The target was the KilA-N domain-containing protein from Trichomonas vaginalis.

Target sequence: MLDEIHRQEREEMENKLEAKDKSIQKRIPRSVPKGKEKNYKYMIYTEELENEEDRDMVMLHLVRRNNKSFYDLAKIYKSDRNWFYRENLPISMTPNEDVKQIVQDTLPQTHYDIKGCTILTFKEDLPLLKEKITEYFDNFKQAE

Starting nanobody, numbered sequentially along the chain: EVQLVESGGGLVQAGGSLRLSCVASGITLGNGYMAWYRQPPGNERDWVATIPGSITFYADSVKGRFTVSRDNAKNTLYLQMNSLEPEDTATYYCWDRDNDIWGQGTLVTVSS

The predicted pose of the binder on its target:
Amino acid sequence: MLDEIHRQEREEMENKLEAKDKSIQKRIPRSVPKGKEKNYKYMIYTEELENEEDRDMVMLHLVRRNNKSFYDLAKIYKSDRNWFYRENLPISMTPNEDVKQIVQDTLPQTHYDIKGCTILTFKEDLPLLKEKITEYFDNFKQAE
Amino acid sequence: EVQLVESGGGLVQAGGSLRLSCVASGITLGNGYMAWYRQPPGNERDWVATIPGSITFYADSVKGRFTVSRDNAKNTLYLQMNSLEPEDTATYYCWDRDNDIWGQGTLVTVSS
Repeated sequence: MLDEIHRQEREEMENKLEAKDKSIQKRIPRSVPKGKEKNYKYMIYTEELENEEDRDMVMLHLVRRNNKSFYDLAKIYKSDRNWFYRENLPISMTPNEDVKQIVQDTLPQTHYDIKGCTILTFKEDLPLLKEKITEYFDNFKQAE
Repeated sequence: EVQLVESGGGLVQAGGSLRLSCVASGITLGNGYMAWYRQPPGNERDWVATIPGSITFYADSVKGRFTVSRDNAKNTLYLQMNSLEPEDTATYYCWDRDNDIWGQGTLVTVSS
């Protein structure tokens, strides 16, 4: 019975990864849209959960700021809570929605809960998520 | 013997409520990773909700209507089901992931 549930989760994850590979090929952005200035920074930072029984889980916070407003995140940026960071992003990019979609396309639904600009997930899933999010941002830069 | 036993199923009208119980014996559930699954007639088991510690996750189809909770004093996991719909008709199972133990299931029938 456990093997069947794990097989279903592996199968859902494998199906999502296969579908995403095709979607990434179609989603490679064209040239940077007209007009814009690369004034935005994007960070995904972690929050530990309060209760010890939840220690295998983590909250991810998705934040986009322009260069002028990023200073209020400077302490988090310099800390080990800074899990993912990119800068020099154009306003035309929609990283929060795209990262949420990547999570949904990558993980089984049993592994996450998305609420606004936060994502609750398991620490064991972070390496795969970071790989897929990095690919998205790197592919966007190459298309520029 | 280590067992999970679900109860509380039955026939209910659409819009009604039921509370399912999953009582463990031979083990202590504590704050371990538990889940509810359901199997509609003639279909595969579908995930309903998970409580890996104190936080709860829900399938989209039940979000806002179902609530998972525990009572450690009674070694029991609960599923409160509100605003039931005919599509909720299924045999409901609790699962202890750490021990890979399933209950025998309790049938919920929601009539229109």

All structures and binding outcomes here were computational predictions, and none was measured.

## Trial 1: Asn31 and Phe57

The edits were Asn31 to Asp in CDR1 and Phe57 to Gly in CDR2. Asn31 had rested against target Glu53, and Phe57 against target Met57, Thr110, His111, Asp113, Leu120 and Phe122. This variant's predicted binding was far weaker than the starting design's. No reliable pose emerged. Losing a well-packed ring and placing an acid beside a glutamate were both plausible causes.

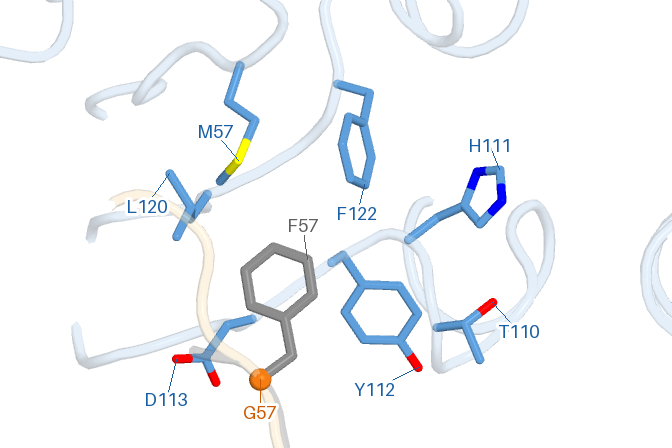
Phe57 to Gly overlaid on the earlier pose, with the old side chain gray, the new residue orange and target residues, including Met57, Thr110 and Phe122, blue. Here and below, any dashes link polar atoms that lie close in one sampled model; the discussion ignores those that don't recur across predictions.

## Trial 2: Pro52 and Asp100

Pro52 went to Met in CDR2, and Asp100 to Lys in CDR3. The proline had touched target Met57 and Phe122, while the aspartate hydrogen-bonded to the backbone of target Leu2. The pair sharply reduced predicted binding, leaving no dependable pose. Methionine may have been too long for its site, though the charge reversal could also have mattered.

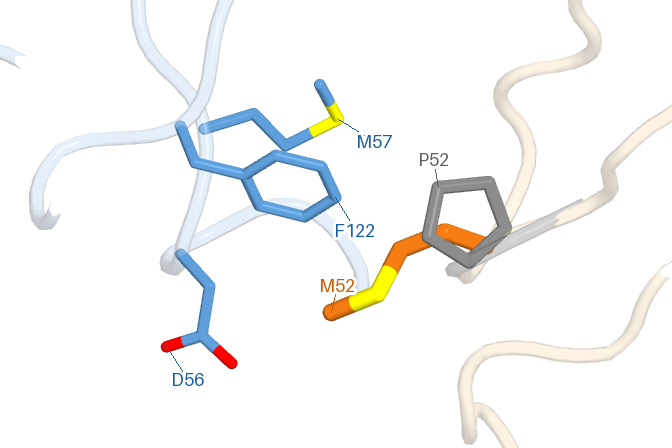
Pro52 to Met beside target Asp56, Met57 and Phe122.

## Trial 3: Tyr33 and Asp100

This trial combined Tyr33 to Ser in CDR1 with Asp100 to Tyr. Tyr33 had leaned on target Phe122, and Asp100 on target Leu2. Here the edits lowered modelled binding steeply. The complex could not be placed with confidence, perhaps because serine was too small to cover Phe122.

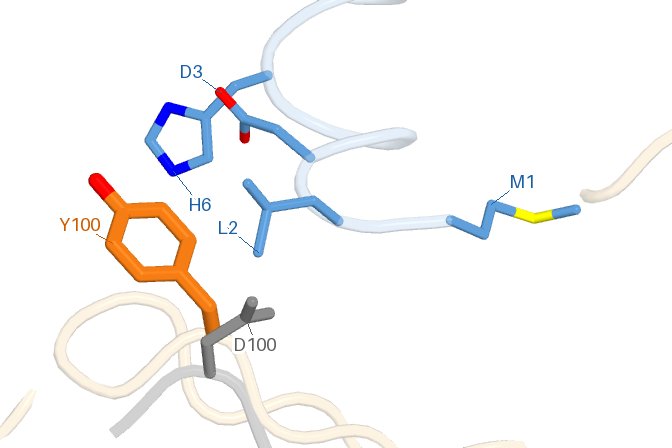
Asp100 to Tyr near target Met1, Leu2, Asp3 and His6.

## Trial 4: Ile55 and Asp100

Ile55 went to Val in CDR2, and Asp100 to Glu. Ile55 had nestled against target Leu49, Asp54, Met57 and Leu120, and Asp100 had its bond to target Leu2. Against the current lead, still the starting design, the variant roughly tied on predicted affinity and was not kept.

Valine retained only target Met57 and Leu120, and glutamate merely grazed Leu2. That suggested a smaller branched hydrophobe was adequate at 55 and the Leu2 bond was dispensable.

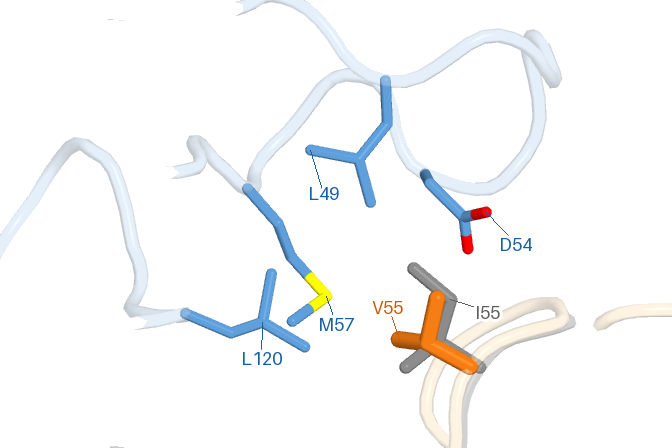
Ile55 to Val among target Leu49, Asp54, Met57 and Leu120.

## Trial 5: Ser54 and Asp100

The edits were Ser54 to Tyr in CDR2 and Asp100 to Val. Ser54 had hydrogen-bonded to target Asn51 and Asp54 and touched Glu53, while Asp100 contacted target Leu2. Computed binding was much weaker than the current lead's, with no convincing pose. Tyrosine's hydroxyl sits far from the backbone, so it probably could not reproduce serine's short-range bonds.

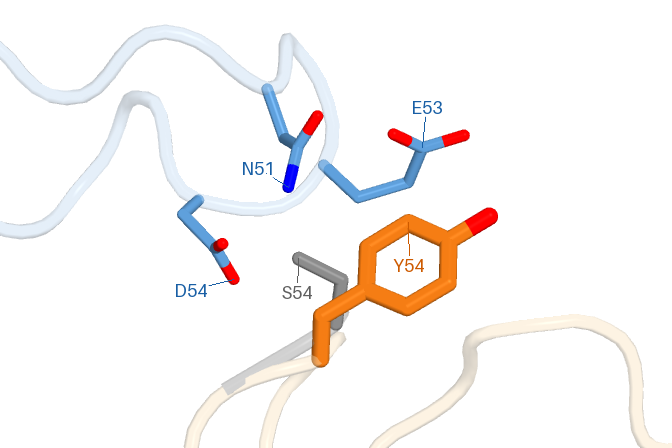
Ser54 to Tyr beside target Asn51, Glu53 and Asp54.

## Trial 6: Pro52 and Asp100

Pro52 went to Asn and Asp100 to Asn, changing the residues that met target Met57 and Phe122, and target Leu2, respectively. In this binder the edits boosted predicted binding, and both were carried into the new lead.

Asn52 kept proline's packing and added a hydrogen bond to target Asp56, which proline could not donate. Asn100 had no consistent partner. Binder Tyr33 gained a bond to the target Thr110 backbone, and binder Ser54 a backbone bond to target Glu53, while binder Phe57 left target Leu120. The extra hydrogen bonds were a likely explanation, although neither edit was tested alone.

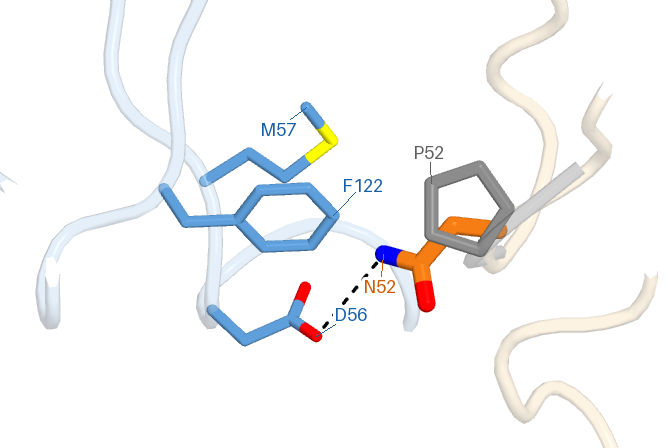
Pro52 to Asn with target Asp56, Met57 and Phe122.

## Trial 7: Gly53 and Ile55

Both edits were in CDR2: Gly53 to Pro and Ile55 to Thr. Gly53 had just brushed target Glu53 and Asp54, and Ile55 filled the patch around target Leu49, Met57 and Leu120. Expected binding fell a long way, and no trustworthy pose remained. Proline may have forbidden a turn that glycine allowed, and threonine brought a hydroxyl to a greasy surface.

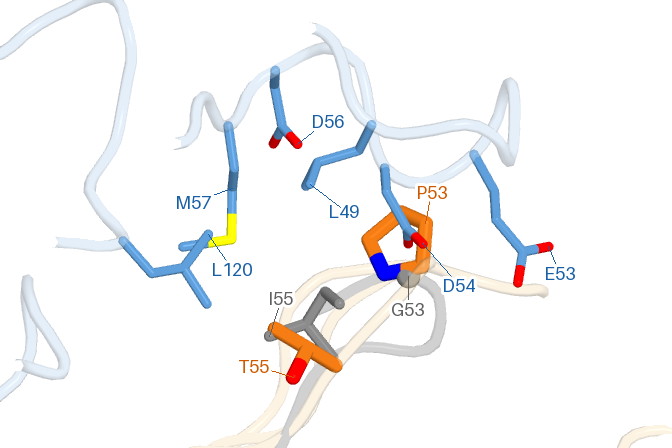
Gly53 to Pro and Ile55 to Thr overlaid on the earlier pose, near target Leu49, Glu53, Asp54, Met57 and Leu120.

## Trial 8: Asn52 and Gly53

Asn52 went to Lys and Gly53 to Arg. Asn52 had bonded to target Asp56 and touched Met57 and Phe122, while Gly53 skimmed target Glu53 and Asp54. Against the current lead, the variant lost heavily on predicted affinity and had no clear pose. Positive charge might seem suited to this acidic loop, but two long side chains probably lacked room.

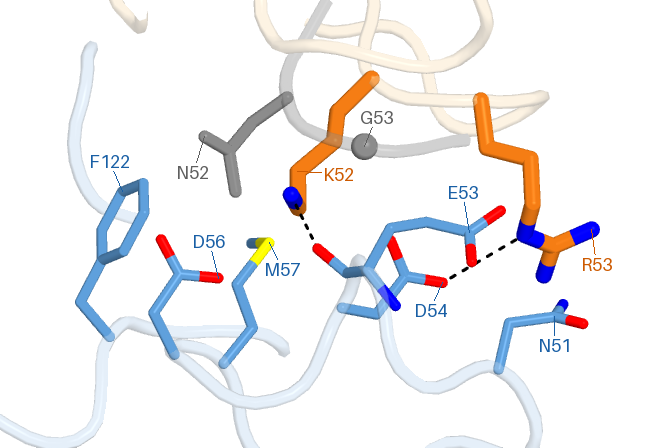
Asn52 to Lys and Gly53 to Arg facing target Glu53, Asp54 and Asp56.

## Trial 9: Gly53 and Ser54

The edits were Gly53 to Tyr and Ser54 to Thr. Gly53 had lain lightly against target Glu53 and Asp54, and Ser54 bonded to both and to target Asn51. Modelled binding was far below the current lead's, without a credible pose. Threonine preserved the hydroxyl, so the bulky ring replacing glycine was the likelier culprit.

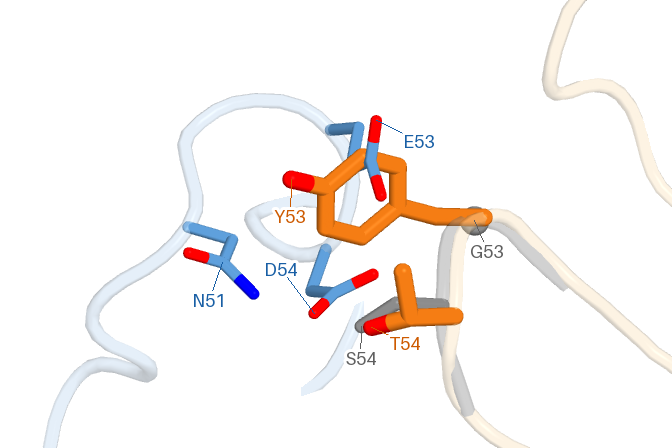
Gly53 to Tyr and Ser54 to Thr overlaid on the earlier pose, beside target Asn51, Glu53 and Asp54.

## Trial 10: Phe57 and Asn100

Phe57 went to Gln and Asn100 to Leu. The ring had covered target Met57, Thr110, His111 and Asp113, whereas Asn100 lacked a regular contact. The edits greatly reduced predicted binding, and the pose became uncertain. A flexible, polar glutamine was probably a poor substitute for a flat hydrophobic face.

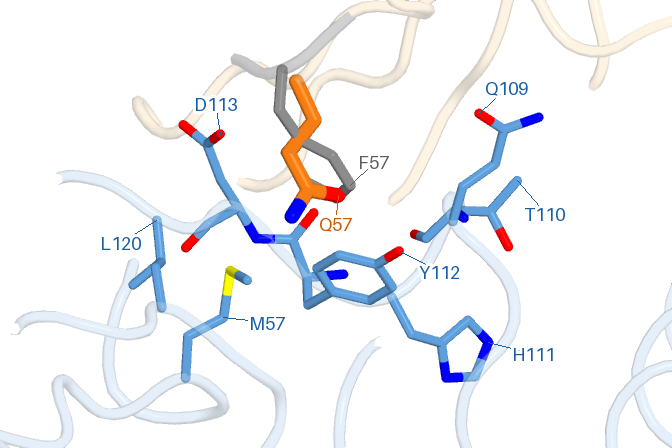
Phe57 to Gln overlaid on the earlier pose, with target Met57, Thr110, His111 and Asp113.

## Trial 11: Tyr33 and Asn52

This trial paired Tyr33 to Phe with Asn52 to Ala. Tyr33 had bonded to the target Thr110 backbone and touched Phe122, and Asn52 had bonded to target Asp56 beside Met57 and Phe122. Computed binding dropped sharply, with no settled pose. Each edit removed a hydrogen-bonding group, and alanine also offered less packing, but their shares could not be separated.

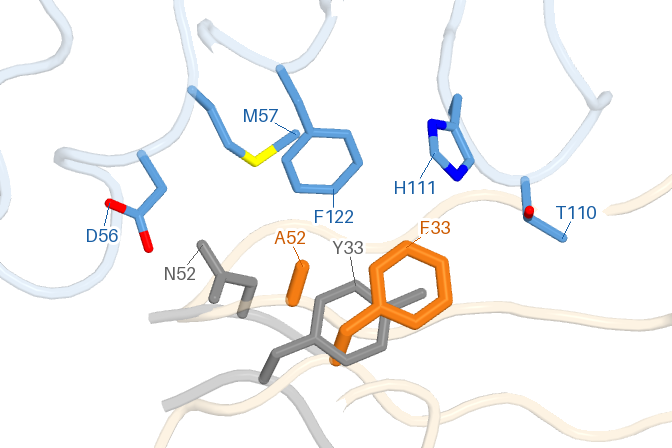
Tyr33 to Phe and Asn52 to Ala near target Asp56, Met57, Thr110 and Phe122.

## Trial 12: Ser54 and Phe57

Ser54 went to Arg and Phe57 to Tyr. The serine had bonded to target Asn51, Glu53 and Asp54, and the ring had lain on target Met57, Thr110, His111 and Asp113. The variant trailed the current lead badly on predicted affinity and gave no reliable pose. Arginine may have overfilled serine's site, or tyrosine's added hydroxyl may have been hard to bury.

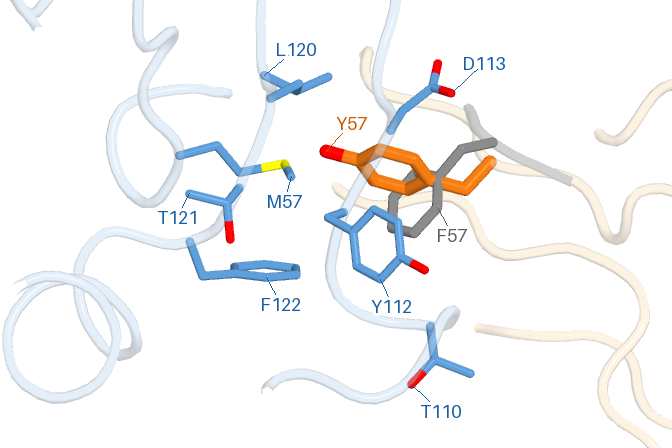
Phe57 to Tyr overlaid on the earlier pose, among target Met57, Thr110, Asp113 and Phe122.

## Trial 13: Ser54 and Phe57

The edits were Ser54 to Asn and Phe57 to Met, again replacing the partners of the target's Asn51–Asp54 loop and its Met57, Thr110, His111 and Asp113 surface. Predicted binding was much weaker than the current lead's, and no firm pose was found. Polarity at 54 and hydrophobicity at 57 were both preserved, which suggested that shape mattered at one or both.

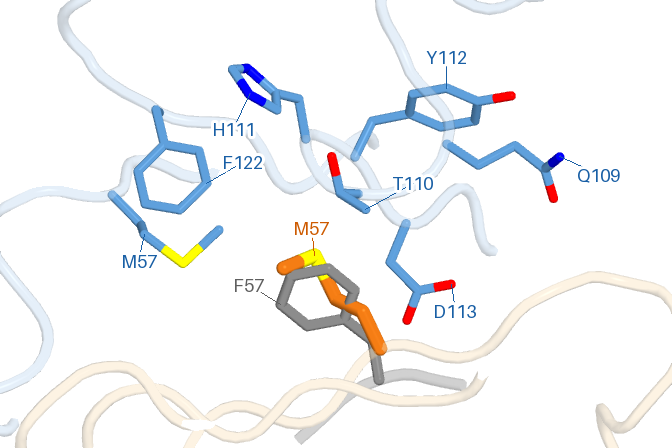
Binder Phe57 to Met with target Met57, Thr110, His111 and Asp113.

## Trial 14: Asn52 and Ile55

Asn52 and Ile55 both went to Lys. Asn52 had contacted target Asp56, Met57 and Phe122, and Ile55 target Leu49, Asp54, Met57 and Leu120. In this binder the edits cut modelled binding severely.

Lys52 formed a salt bridge with target Asp56 and a bond to the Glu53 backbone, but lost Phe122. Lys55 kept only target Met57 and Leu120. Binder Tyr33 lost its bond to target Thr110, and binder Phe57 traded target Thr110 and His111 for Leu120. The salt bridge apparently could not pay for disturbed packing and a charge on the hydrophobic patch.

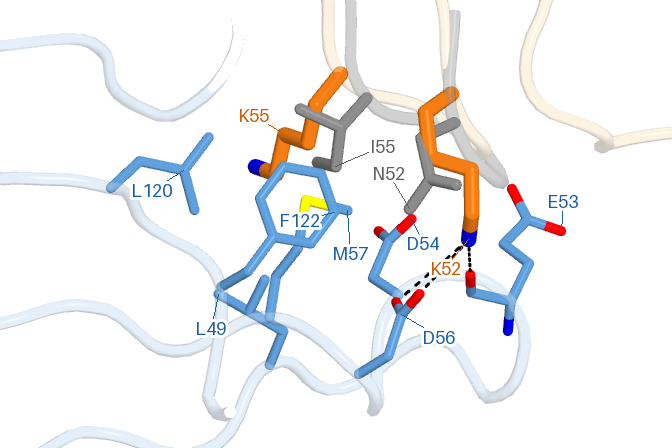
Asn52 to Lys and Ile55 to Lys beside target Glu53, Asp56, Met57 and Leu120.

## Trial 15: Tyr33 and Ser54

Tyr33 went to Met and Ser54 to Thr. Tyr33 had bonded to the target Thr110 backbone and touched Phe122, and Ser54 had bonded to target Asn51, Glu53 and Asp54. Here the edits raised predicted binding, and both entered the current lead.

Met33 gave up the hydrogen bond but packed against target Thr110 and Phe122. Thr54 kept the bonds to target Asn51 and Asp54, lost the one to Glu53, and added packing on Asp54. In CDR3, Arg97 gained a salt bridge with target Glu9, and Asn100 a bond to the target Ile5 backbone. A snugger fit may have reseated the nanobody, though neither edit could be credited alone. Threonine's acceptance here also strengthened the case against Tyr53 in trial 9.

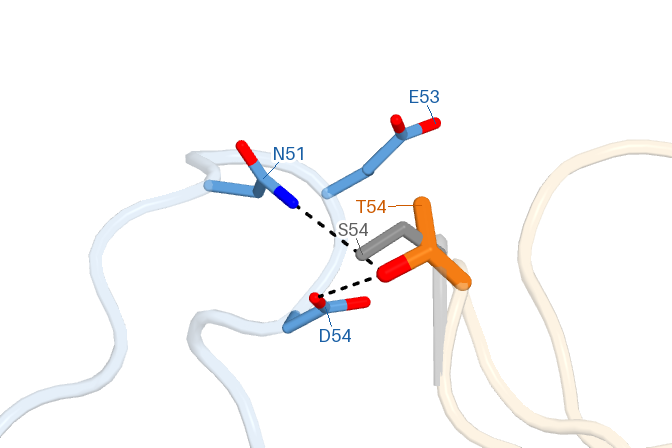
Ser54 to Thr with target Asn51, Glu53 and Asp54.

## Trial 16: Thr54 and Arg97

The edits were Thr54 to Gly and Arg97 to His. Thr54 had bonded to target Asn51 and Asp54, while Arg97 touched target His6 and formed salt bridges with Glu9 and Glu124. Against the current lead, the variant lost by a wide margin on predicted affinity, with no dependable pose. Glycine has no hydroxyl and histidine is shorter and mostly neutral, so two polar anchors probably weakened together.

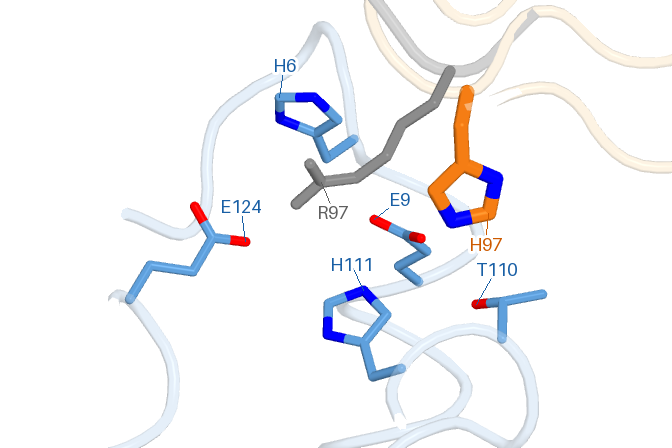
Arg97 to His overlaid on the earlier pose, near target His6, Glu9 and Glu124.

## What the predictions favored

The best design came from trial 15 and carried Tyr33 to Met, Pro52 to Asn, Ser54 to Thr and Asp100 to Asn. Its predicted binding far exceeded the starting design's, although confidence in the modelled interface was only moderate.

Final sequence: EVQLVESGGGLVQAGGSLRLSCVASGITLGNGMMAWYRQPPGNERDWVATINGTITFYADSVKGRFTVSRDNAKNTLYLQMNSLEPEDTATYYCWDRDNNIWGQGTLVTVSS

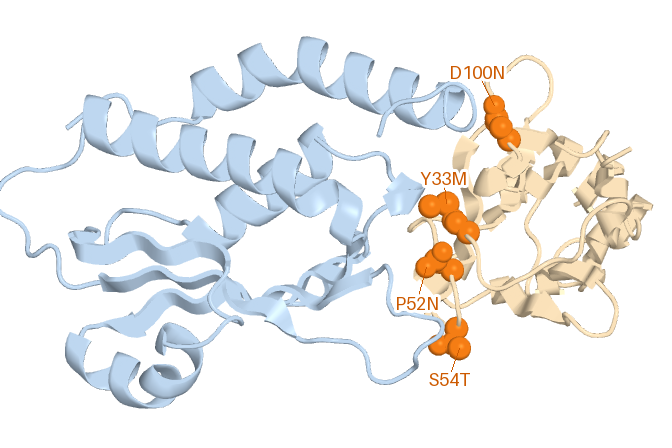
The final complex, with the target pale blue, the binder pale orange and the side chains that differ from the start as orange spheres.

The predictions favored a compact CDR2 against the target's acidic loop: Asn52 bonding to target Asp56, glycine at 53, and a short hydroxyl side chain at 54 for target Asn51 and Asp54. Alongside, they favored hydrophobic packing, with binder Ile55 (or Val) on target Met57 and Leu120, Met33 on target Thr110 and Phe122, and Phe57 on target Thr110 through Asp113. In CDR3, Arg97 supplied a long positive side chain for target Glu9 and Glu124, while position 100 accepted Asp, Glu or Asn. Framework Trp47 and Trp102 and CDR3 Trp95 added packing but were never varied.

The changes to avoid, going by the predictions, were replacing Gly53 or Phe57, putting bulk at 54, making 55 polar, and adding long positive side chains to CDR2 just because the target was acidic there. Every trial changed two residues, so these single-position preferences remained inferences.